# Side-chain replacements in a minibinder against an Hcp1 family effector

A tryptophan on one of the target's strands offered a broad aromatic surface, with a second tryptophan two positions along. The target was an Hcp1 family type VI secretion system effector from unclassified Gammaproteobacteria, and the binder was a 68-residue helical minibinder. All structures and outcomes here were computed, and real binding may differ.

Target sequence: MALQIYMKMDGVLGDSKSYQHKGWADVLSWNWGMTSNRRMANDIDGDKTSLNELSIIKSIGVDSASIRLLYAQGKTIPSVELSITPSVGKREVQTKYVYIKMEDVLIKSIVTGGGVDDSFFKEHITLLYNRIRFEYSLDAVSSDDSPDGTVKDLNFGWNIPGNAVWKK

Starting binder: SDWAKRVYPRLLIPQFENARRAARRARRGGEDALAEFLENAVRFFKPLLVLERDDPAVRRFLERLARE

Computed backbone of the complex, before any changes:
């Protein structure tokens, strides 16, 4: 099974050919997690958990100039969305598998690179956010792979400035 | 891409473990709302690991986790 990743960044028009994600950007990879602020030799104030920035890798495309302008201007982007869907071939039935929405987004960094053998150049973009929400649906993936561990729909979020759950 | 295929599956293991550790820390510290969010993050990462079980490191991790 292959996954497709799409990103919608408010105010930026991408060139994805996906029928269900027209105007989104195609994304090659995404990464999110947590980091402990613990000092390895001494845990005086206890560990503090820091939600990491969300990062993506995409090919350079029609949206790259707009993204760089937003970065240079230091503009807060109202929302950035990621949609991660299974590829179902040509049937055009794409159901949401993982959906991530961030609000009050700031582009923290853009790193661009490539080699002489690459057919295209890539850019690594790191995003800061005030709020992040994750949605997951196992129904978009075969239920046969998890018969005993059927995962319900997950919908959960965090509001960093509010230090509270981000309620839908 | 080949790079994303080689790297992404193995990045999921530390993300899962960091989320588990952070959730326990938040509970120990009395931060119940944060703990709930982090516990949901753990539930979120596990299906992603299962999807990557063809990777030998991920498979071994899942087998170890199942014995817990």
């Amino acid at each position: 099974m292959a996954l497709q990743i799409y990103m919608k960044m408010d105010g930026v028009l991408g060139d994805s050919k996906s029928y269900q994600h027209k105007g989104w950007a195609d994304v090659l990879s995404w990464n999110w997690g947590m980091t402990s602020n613990r000092r390895m030799a001494n845990d005086i104030d206890g560990d503090k958990t820091s939600l990491n920035e969300l990062s993506i890798i995409k090919s350079i495309g029609v949206d790259s100039a707009s993204i760089r302008l937003l970065y240079a201007q230091g503009k807060t982007i109202p929302s950035v969305e990621l949609s991660i869907t299974p590829s179902v071939g040509k049937r055009e039935v794409q159901t949401k598998y993982v959906y991530i929405k961030m609000e009050d987004v700031l582009i923290k960094s853009i790193v661009t690179g490539g080699g002489v053998d690459d057919s295209f150049f890539k850019e690594h973009i790191t995003l800061l956010y005030n709020r992040i929400r994750f949605e997951y649906s196992l129904d978009a993936v075969s239920s046969d792979d998890s018969p005993d561990g059927t995962v319900k729909d997950l919908n959960f979020g965090w509001n960093i400035p509010g230090n509270a759950v981000w309620k839908k | 891409s080949d790079w994303a295929k080689r790297v992404y599956p193995r990045l999921l293991i530390p993300q899962f473990e960091n989320a588990r550790r952070a959730a326990r820390r938040a509970r120990r510290g009395g931060e119940d709302a944060l703990a709930e969010f982090l516990e949901n993050a753990v539930r979120f990462f596990k299906p992603l690991l299962v999807l990557e079980r063809d990777d030998p490191a991920v498979r071994r991790f899942l087998e170890r986790l199942a014995r817990e």

In the starting model, the binder's helix 2 lay across those tryptophans, the target's W30 and W32, and reached the target's Y136, F156 and W158. Helix 1 added hydrogen bonds and a salt bridge. Each variant was built on the best design so far and compared with it.

## Variant 1: R43K

With R43K, predicted binding to the target was higher. The arginine in helix 2 had rested on the target's L154, while lysine touched both L154 and V151. Its slimmer tip may have fitted these aliphatic side chains better while keeping the positive charge. K43 was carried forward.

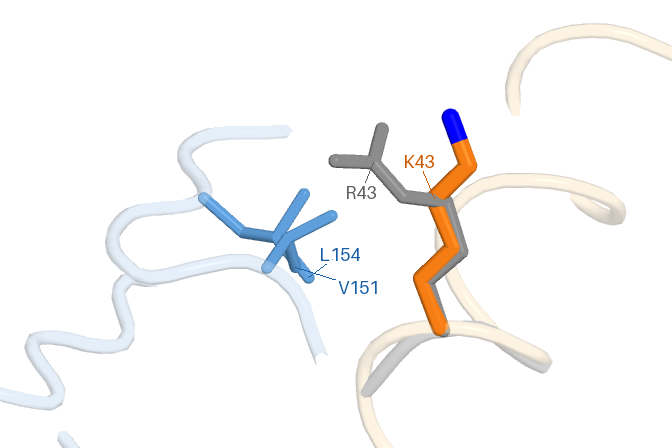
R43K beside the target's V151 and L154, with the old side chain gray, the new one orange and target residues blue. Each close-up shows one of several predicted models, with close polar atoms joined by dashes; the text counts only contacts that most of the models share.

## Variant 2: S1N, A41F and V50K

Carrying S1N, A41F and V50K, the binder was predicted to bind worse. In helix 2, A41 had touched the target's F156, and phenylalanine also reached W30, W32, M34 and F134. The binder's K50 gained a salt bridge to the target's D145, while N1 made no lasting contact. However, the binder shifted and its Q15 lost a hydrogen bond to the target's N31. The ring may have been too bulky, though its effect was not isolated. The variant was dropped.

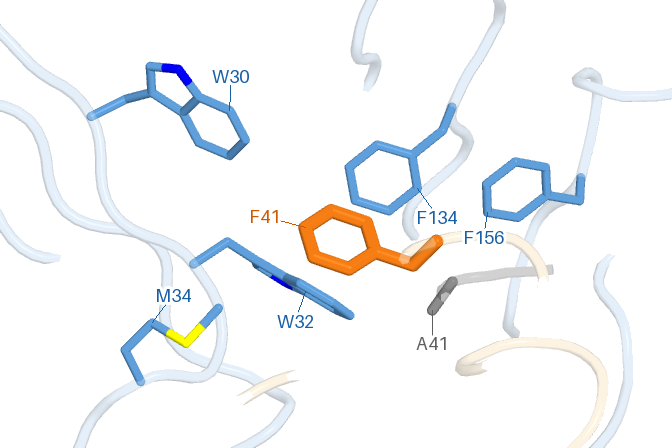
A41F among the target's W30, W32, M34, F134 and F156.

## Variant 3: L48I

L48I was computed to be unfavorable for binding. The helix 2 leucine had lain against the target's W30 and Y97, but isoleucine only grazed W30, and the binder's Q15 lost its hydrogen bond to the backbone of the target's W32. Branching nearer the backbone probably shortened the reach in this setting. L48 stayed.

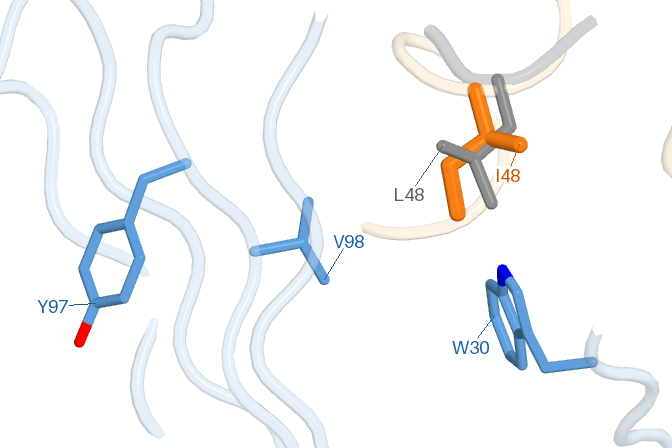
L48I near the target's W30, Y97 and V98.

## Variant 4: L38F

The L38F replacement seemed to hurt predicted binding. Leucine in helix 2 had touched the target's M34, and phenylalanine added T49. The binder moved, and its Q15 traded hydrogen bonds with the target's N31 and W32 for one to the M34 backbone. Accommodating the ring here may have cost more than it returned, and L38 stayed.

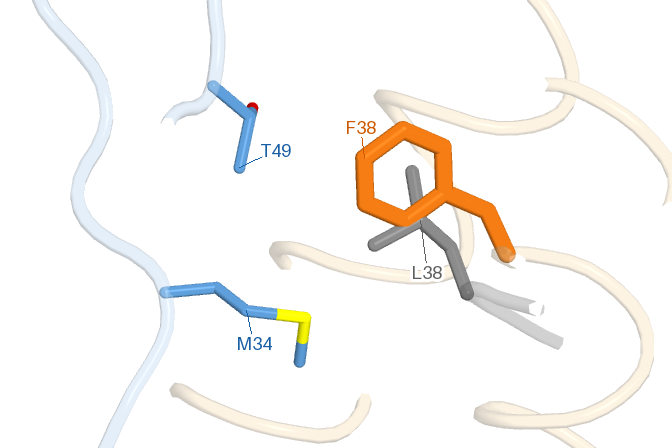
L38F beside the target's M34 and T49.

## Variant 5: E52L

Carrying E52L, the modelled complex appeared less stable. The helix 2 glutamate had no lasting partner, whereas leucine met the target's L3. That hydrophobic pairing apparently did not offset losses in helix 1, where Q15 let go of the target's W32 backbone and A19 left the target's M34. E52 was retained.

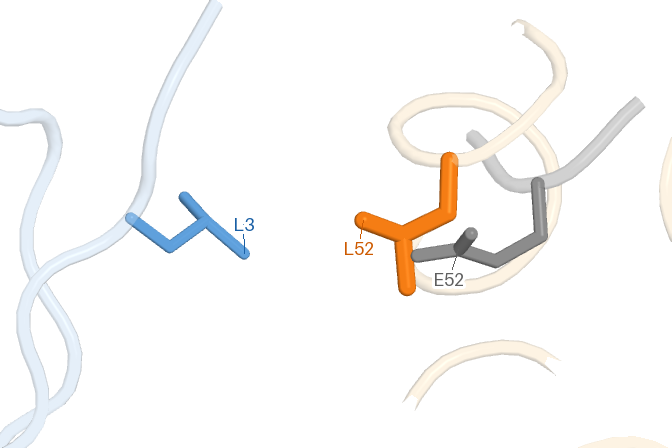
E52L next to the target's L3.

## Variant 6: P47L

For P47L, predicted binding rose. Proline had touched the target's Y136, and leucine kept that contact while extending to L154. Leucine also restored a backbone amide hydrogen within helix 2, so both packing and a more regular helix could have contributed. L47 joined K43 in the best design so far.

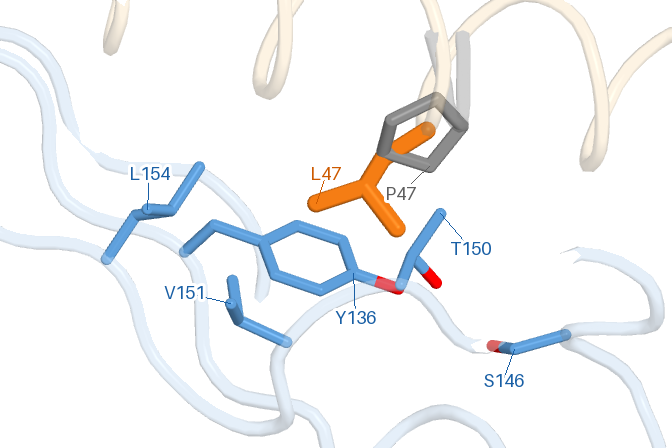
P47L near the target's Y136, S146, T150, V151 and L154.

## Variant 7: A19W, L51W and R53Y

With A19W, L51W and R53Y, the binder was expected to bind far worse. In helix 1, W19 touched the target's M34, as alanine had. In helix 2, W51 exchanged the target's Y97 for a patch including L3, I84, P86 and V98. In the following loop, Y53 gave up arginine's salt bridge to the target's D145. The binder shifted, and its Y8 and F44 lost interactions with the target's W30. Added bulk and lost charge were both plausible causes, and none of the replacements was kept.

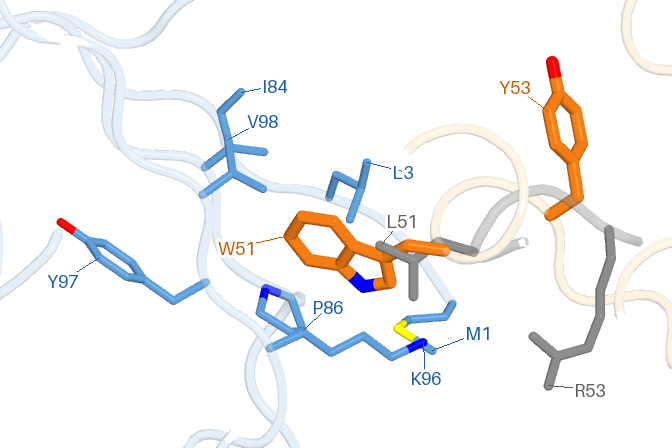
L51W and R53Y with the target's M1, L3, I84, P86, K96, Y97 and V98.

## Variant 8: N18Q, A19Q and L34M

Together, N18Q, A19Q and L34M were strongly unfavorable for predicted binding. In helix 1, position 18 lost its faint contact with the target's M34, while position 19 still touched it. The binder's position 34, in helix 2, stayed on the target's W158. The binder nevertheless moved, losing the hydrogen bonds from its Y8 and Q15 to the target's W30 and W32. No single replacement could be blamed, and all were discarded.

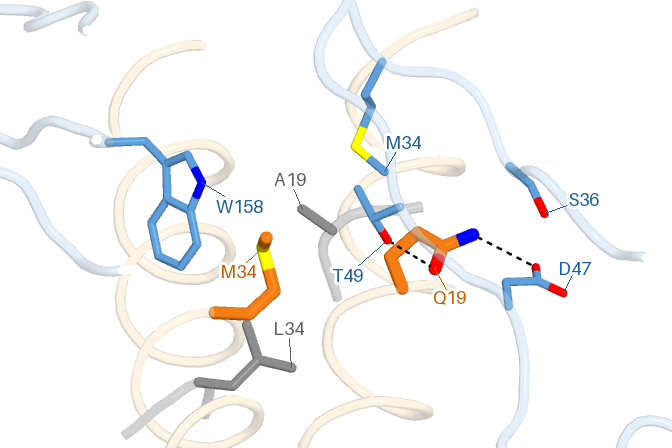
A19Q and L34M with the target's M34, S36, D47, T49 and W158, the old binder overlaid on the new pose.

## Variant 9: D55N

D55N seemed to do little to predicted binding. Neither side chain at this loop position engaged the target, which may explain why removing the charge was tolerated. The binder's Y8 lost its hydrogen bond and R25 its salt bridge, at no evident cost. D55 remained.

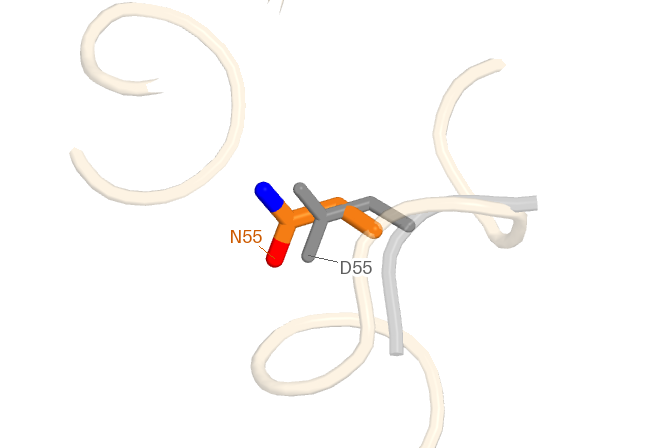
D55N, with no target residue close enough to be drawn.

## Variant 10: F44D

Carrying F44D, the predicted complex appeared far less stable. The helix 2 phenylalanine had sat among the target's W30, V98, F134, Y136 and F156. With aspartate, the binder could not be placed reliably, so its contacts were unknown. A short, charged side chain would presumably leave this hydrophobic hollow unfilled and be costly to bury. F44 stayed.

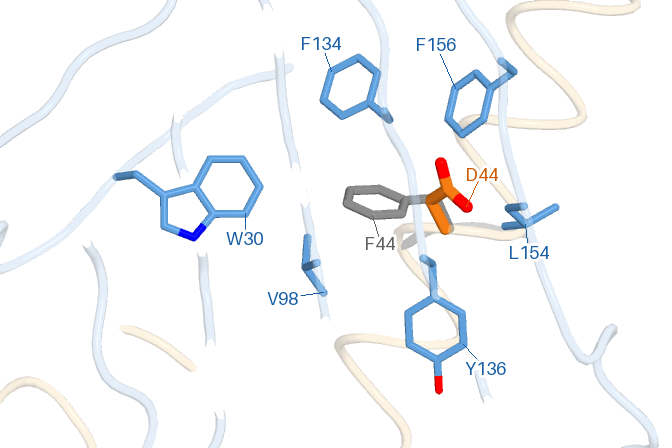
F44D overlaid on the earlier design's pose, among the target's W30, V98, F134, Y136, L154 and F156.

## Variant 11: E31Q, L38F and L48I

For E31Q, L38F and L48I together, predicted binding was higher. Loop position 31 stayed clear of the target. The binder's F38 met the target's L51 in place of M34, and I48 met the target's V98 in place of W30. The binder's F44 also gained the target's I100, and L47 gained V151.

L38F and L48I had each fared worse alone, before P47L was present. Their packing therefore seemed to depend on context, though the credit could not be assigned. All three replacements were carried forward.

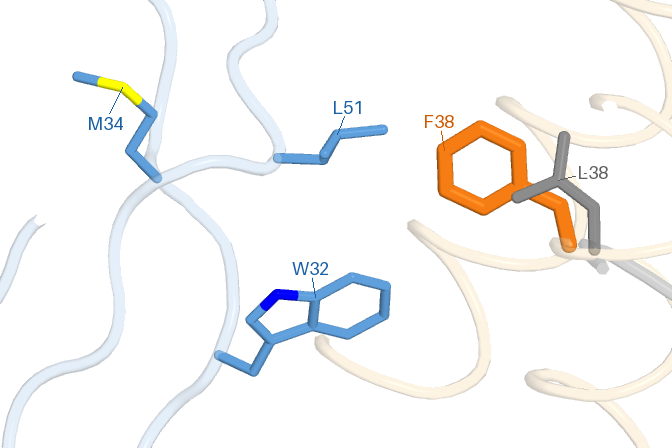
L38F near the target's W32, M34 and L51.

## Variant 12: K43I

Carrying K43I, the binder was modelled as binding worse. Lysine by now only brushed the target's L154, and isoleucine packed against it, but the binder's L47 lost the target's V151. Isoleucine may have disturbed this neighbor one helical turn away. K43 was kept.

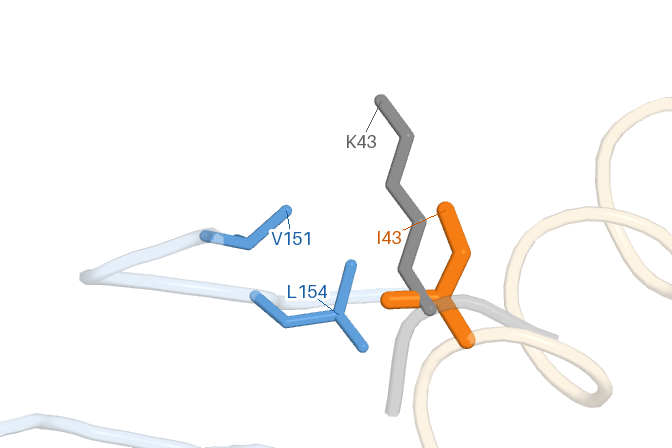
K43I beside the target's V151 and L154.

## Variant 13: Y8L

Y8L was highly unfavorable for computed binding. The helix 1 tyrosine had covered the target's I5, S29 and W30 and hydrogen-bonded to W30. Leucine held none of these, and the binder shifted, its F44 leaving the target's I100 and its I48 leaving V98. Hydrophobic character alone seemed insufficient without tyrosine's reach, ring or hydroxyl. Y8 stayed.

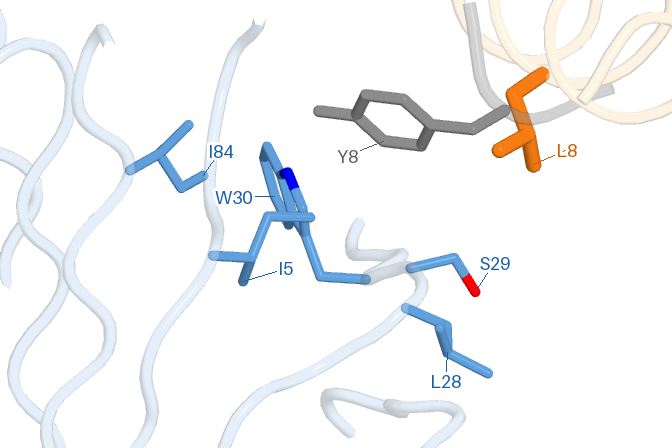
Y8L near the target's I5, L28, S29, W30 and I84.

## Variant 14: K43S

K43S appeared to weaken predicted binding. Serine, like lysine, scarcely touched the target's L154, and the binder's L47 again lost the target's V151. Since isoleucine had done the same, lysine may have helped by supporting nearby packing, or through its charge, although arginine had been less suitable. K43 remained.

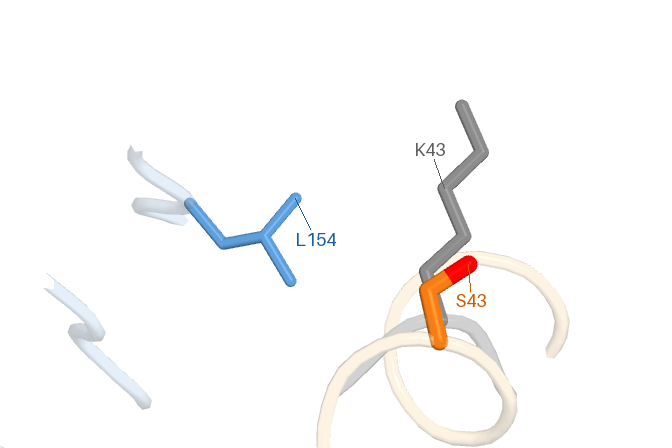
K43S beside the target's L154.

## Variant 15: Y8E

With Y8E, the modelled complex looked far less stable. Glutamate kept none of tyrosine's contacts with the target's I5, S29 and W30, and the binder's L51 and E52 came away from the target's L3. A polar side chain thus served no better than leucine, suggesting that the aromatic ring mattered. Y8 was retained.

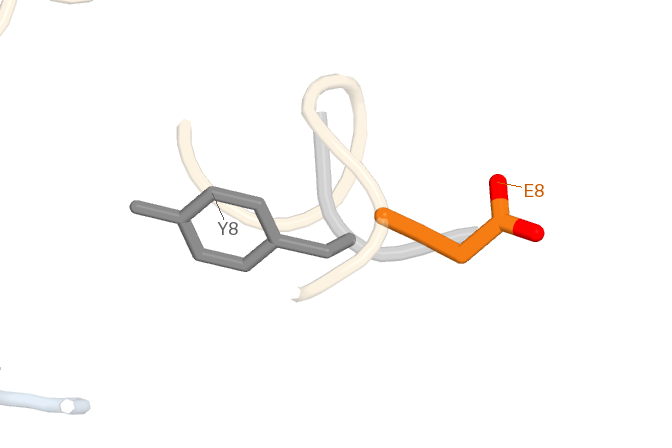
Y8E, with the old binder overlaid on the new pose and no target residue close enough to be drawn.

## Variant 16: F37Y

For F37Y, predicted binding was far lower. The helix 2 phenylalanine had nestled among the target's W32, L51, F134, F156, G157 and W158. Tyrosine kept most of these but lost F134, and the binder's F44 lost the target's I100. The pocket probably offered the hydroxyl too little room or no polar partner. F37 stayed.

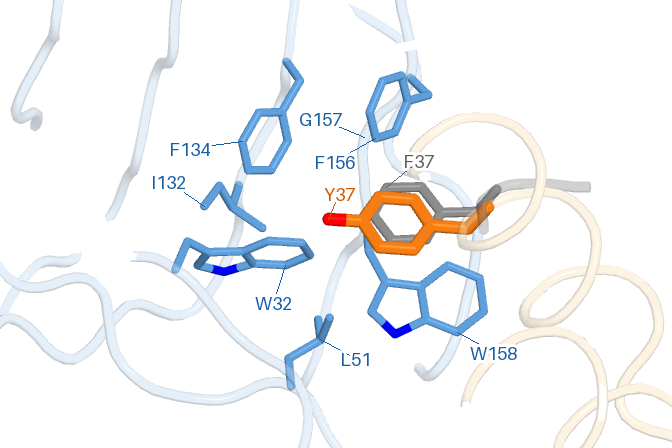
F37Y among the target's W32, L51, I132, F134, F156, G157 and W158.

## Variant 17: L47M

Carrying L47M, the binder was predicted to bind far worse. Methionine preserved leucine's contacts with the target's Y136 and V151 and added T150 and L154, so the contacts did not explain the decline. Leucine's compact, less flexible side chain may simply have fitted better. L47 was kept.

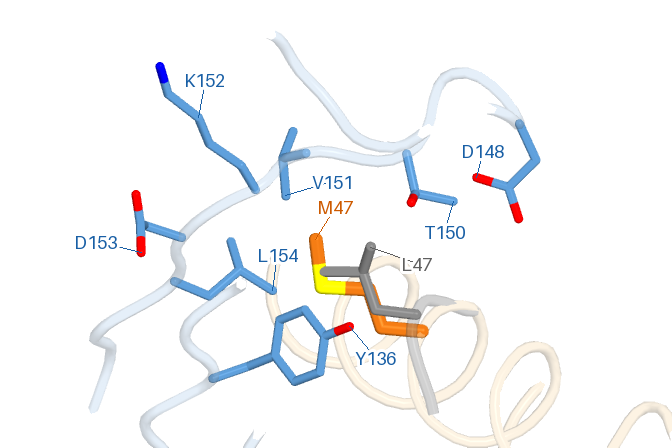
L47M near the target's Y136, D148, T150, V151, K152, D153 and L154.

## Variant 18: F45L

F45L was unfavorable for predicted binding. The helix 2 phenylalanine had rested on the target's W32, whereas leucine left it and only skimmed W30. The smaller side chain apparently could not replace the contact between aromatic rings. F45 stayed.

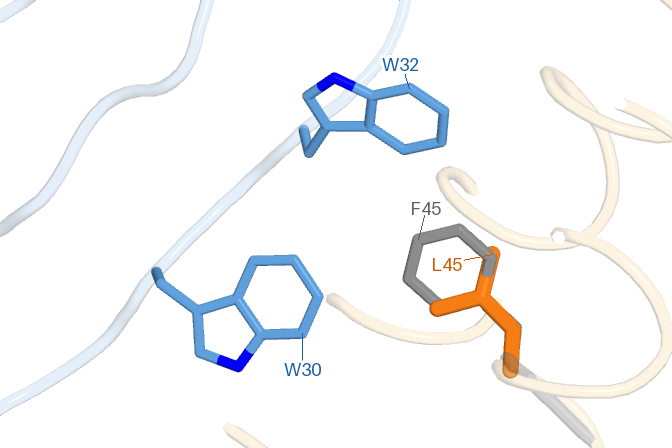
F45L beside the target's W30 and W32.

## The final design

Variant 11 was the best overall, carrying E31Q, L38F, R43K, P47L and L48I. It was predicted to bind far better than the starting design, with a confidently modelled interface.

Final binder: SDWAKRVYPRLLIPQFENARRAARRARRGGQDALAEFFENAVKFFKLILVLERDDPAVRRFLERLARE

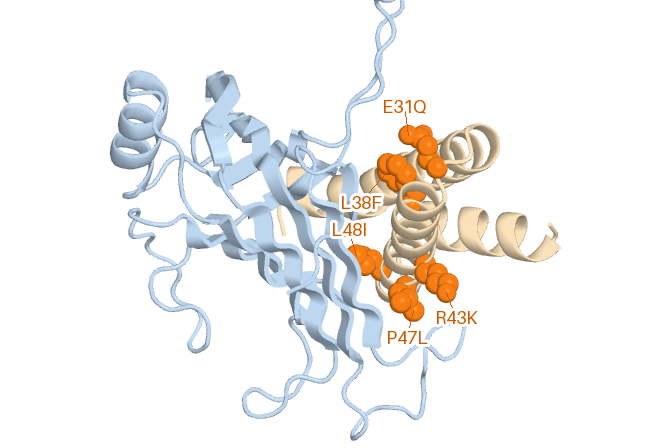
The final complex, with the target pale blue, the binder pale orange and side chains that differ from the start as orange spheres.

## What the predictions favored against this target

The predictions favored aromatic binder residues on the target's hydrophobic strands. F37 filled the pocket between the target's W32, F134, F156 and W158, and F44 lay among W30, V98, I100 and F156. The binder's F45 covered the target's W32, while Y8 held I5, S29 and W30.

Around this core, the models preferred leucine at binder position 47, against the target's Y136 and V151, and lysine at 43. The binder's F38 and I48 were favored only in combination with other replacements. At the edge, the binder's K46 and R53 paired with the target's D148 and D145, though neither was tested alone.

The predictions argued against a charge at binder position 44, a hydroxyl at 37, methionine at 47 and loss of the ring at 8 or 45. Extra contacts were a poor guide when they came with a displaced binder or lost interactions elsewhere.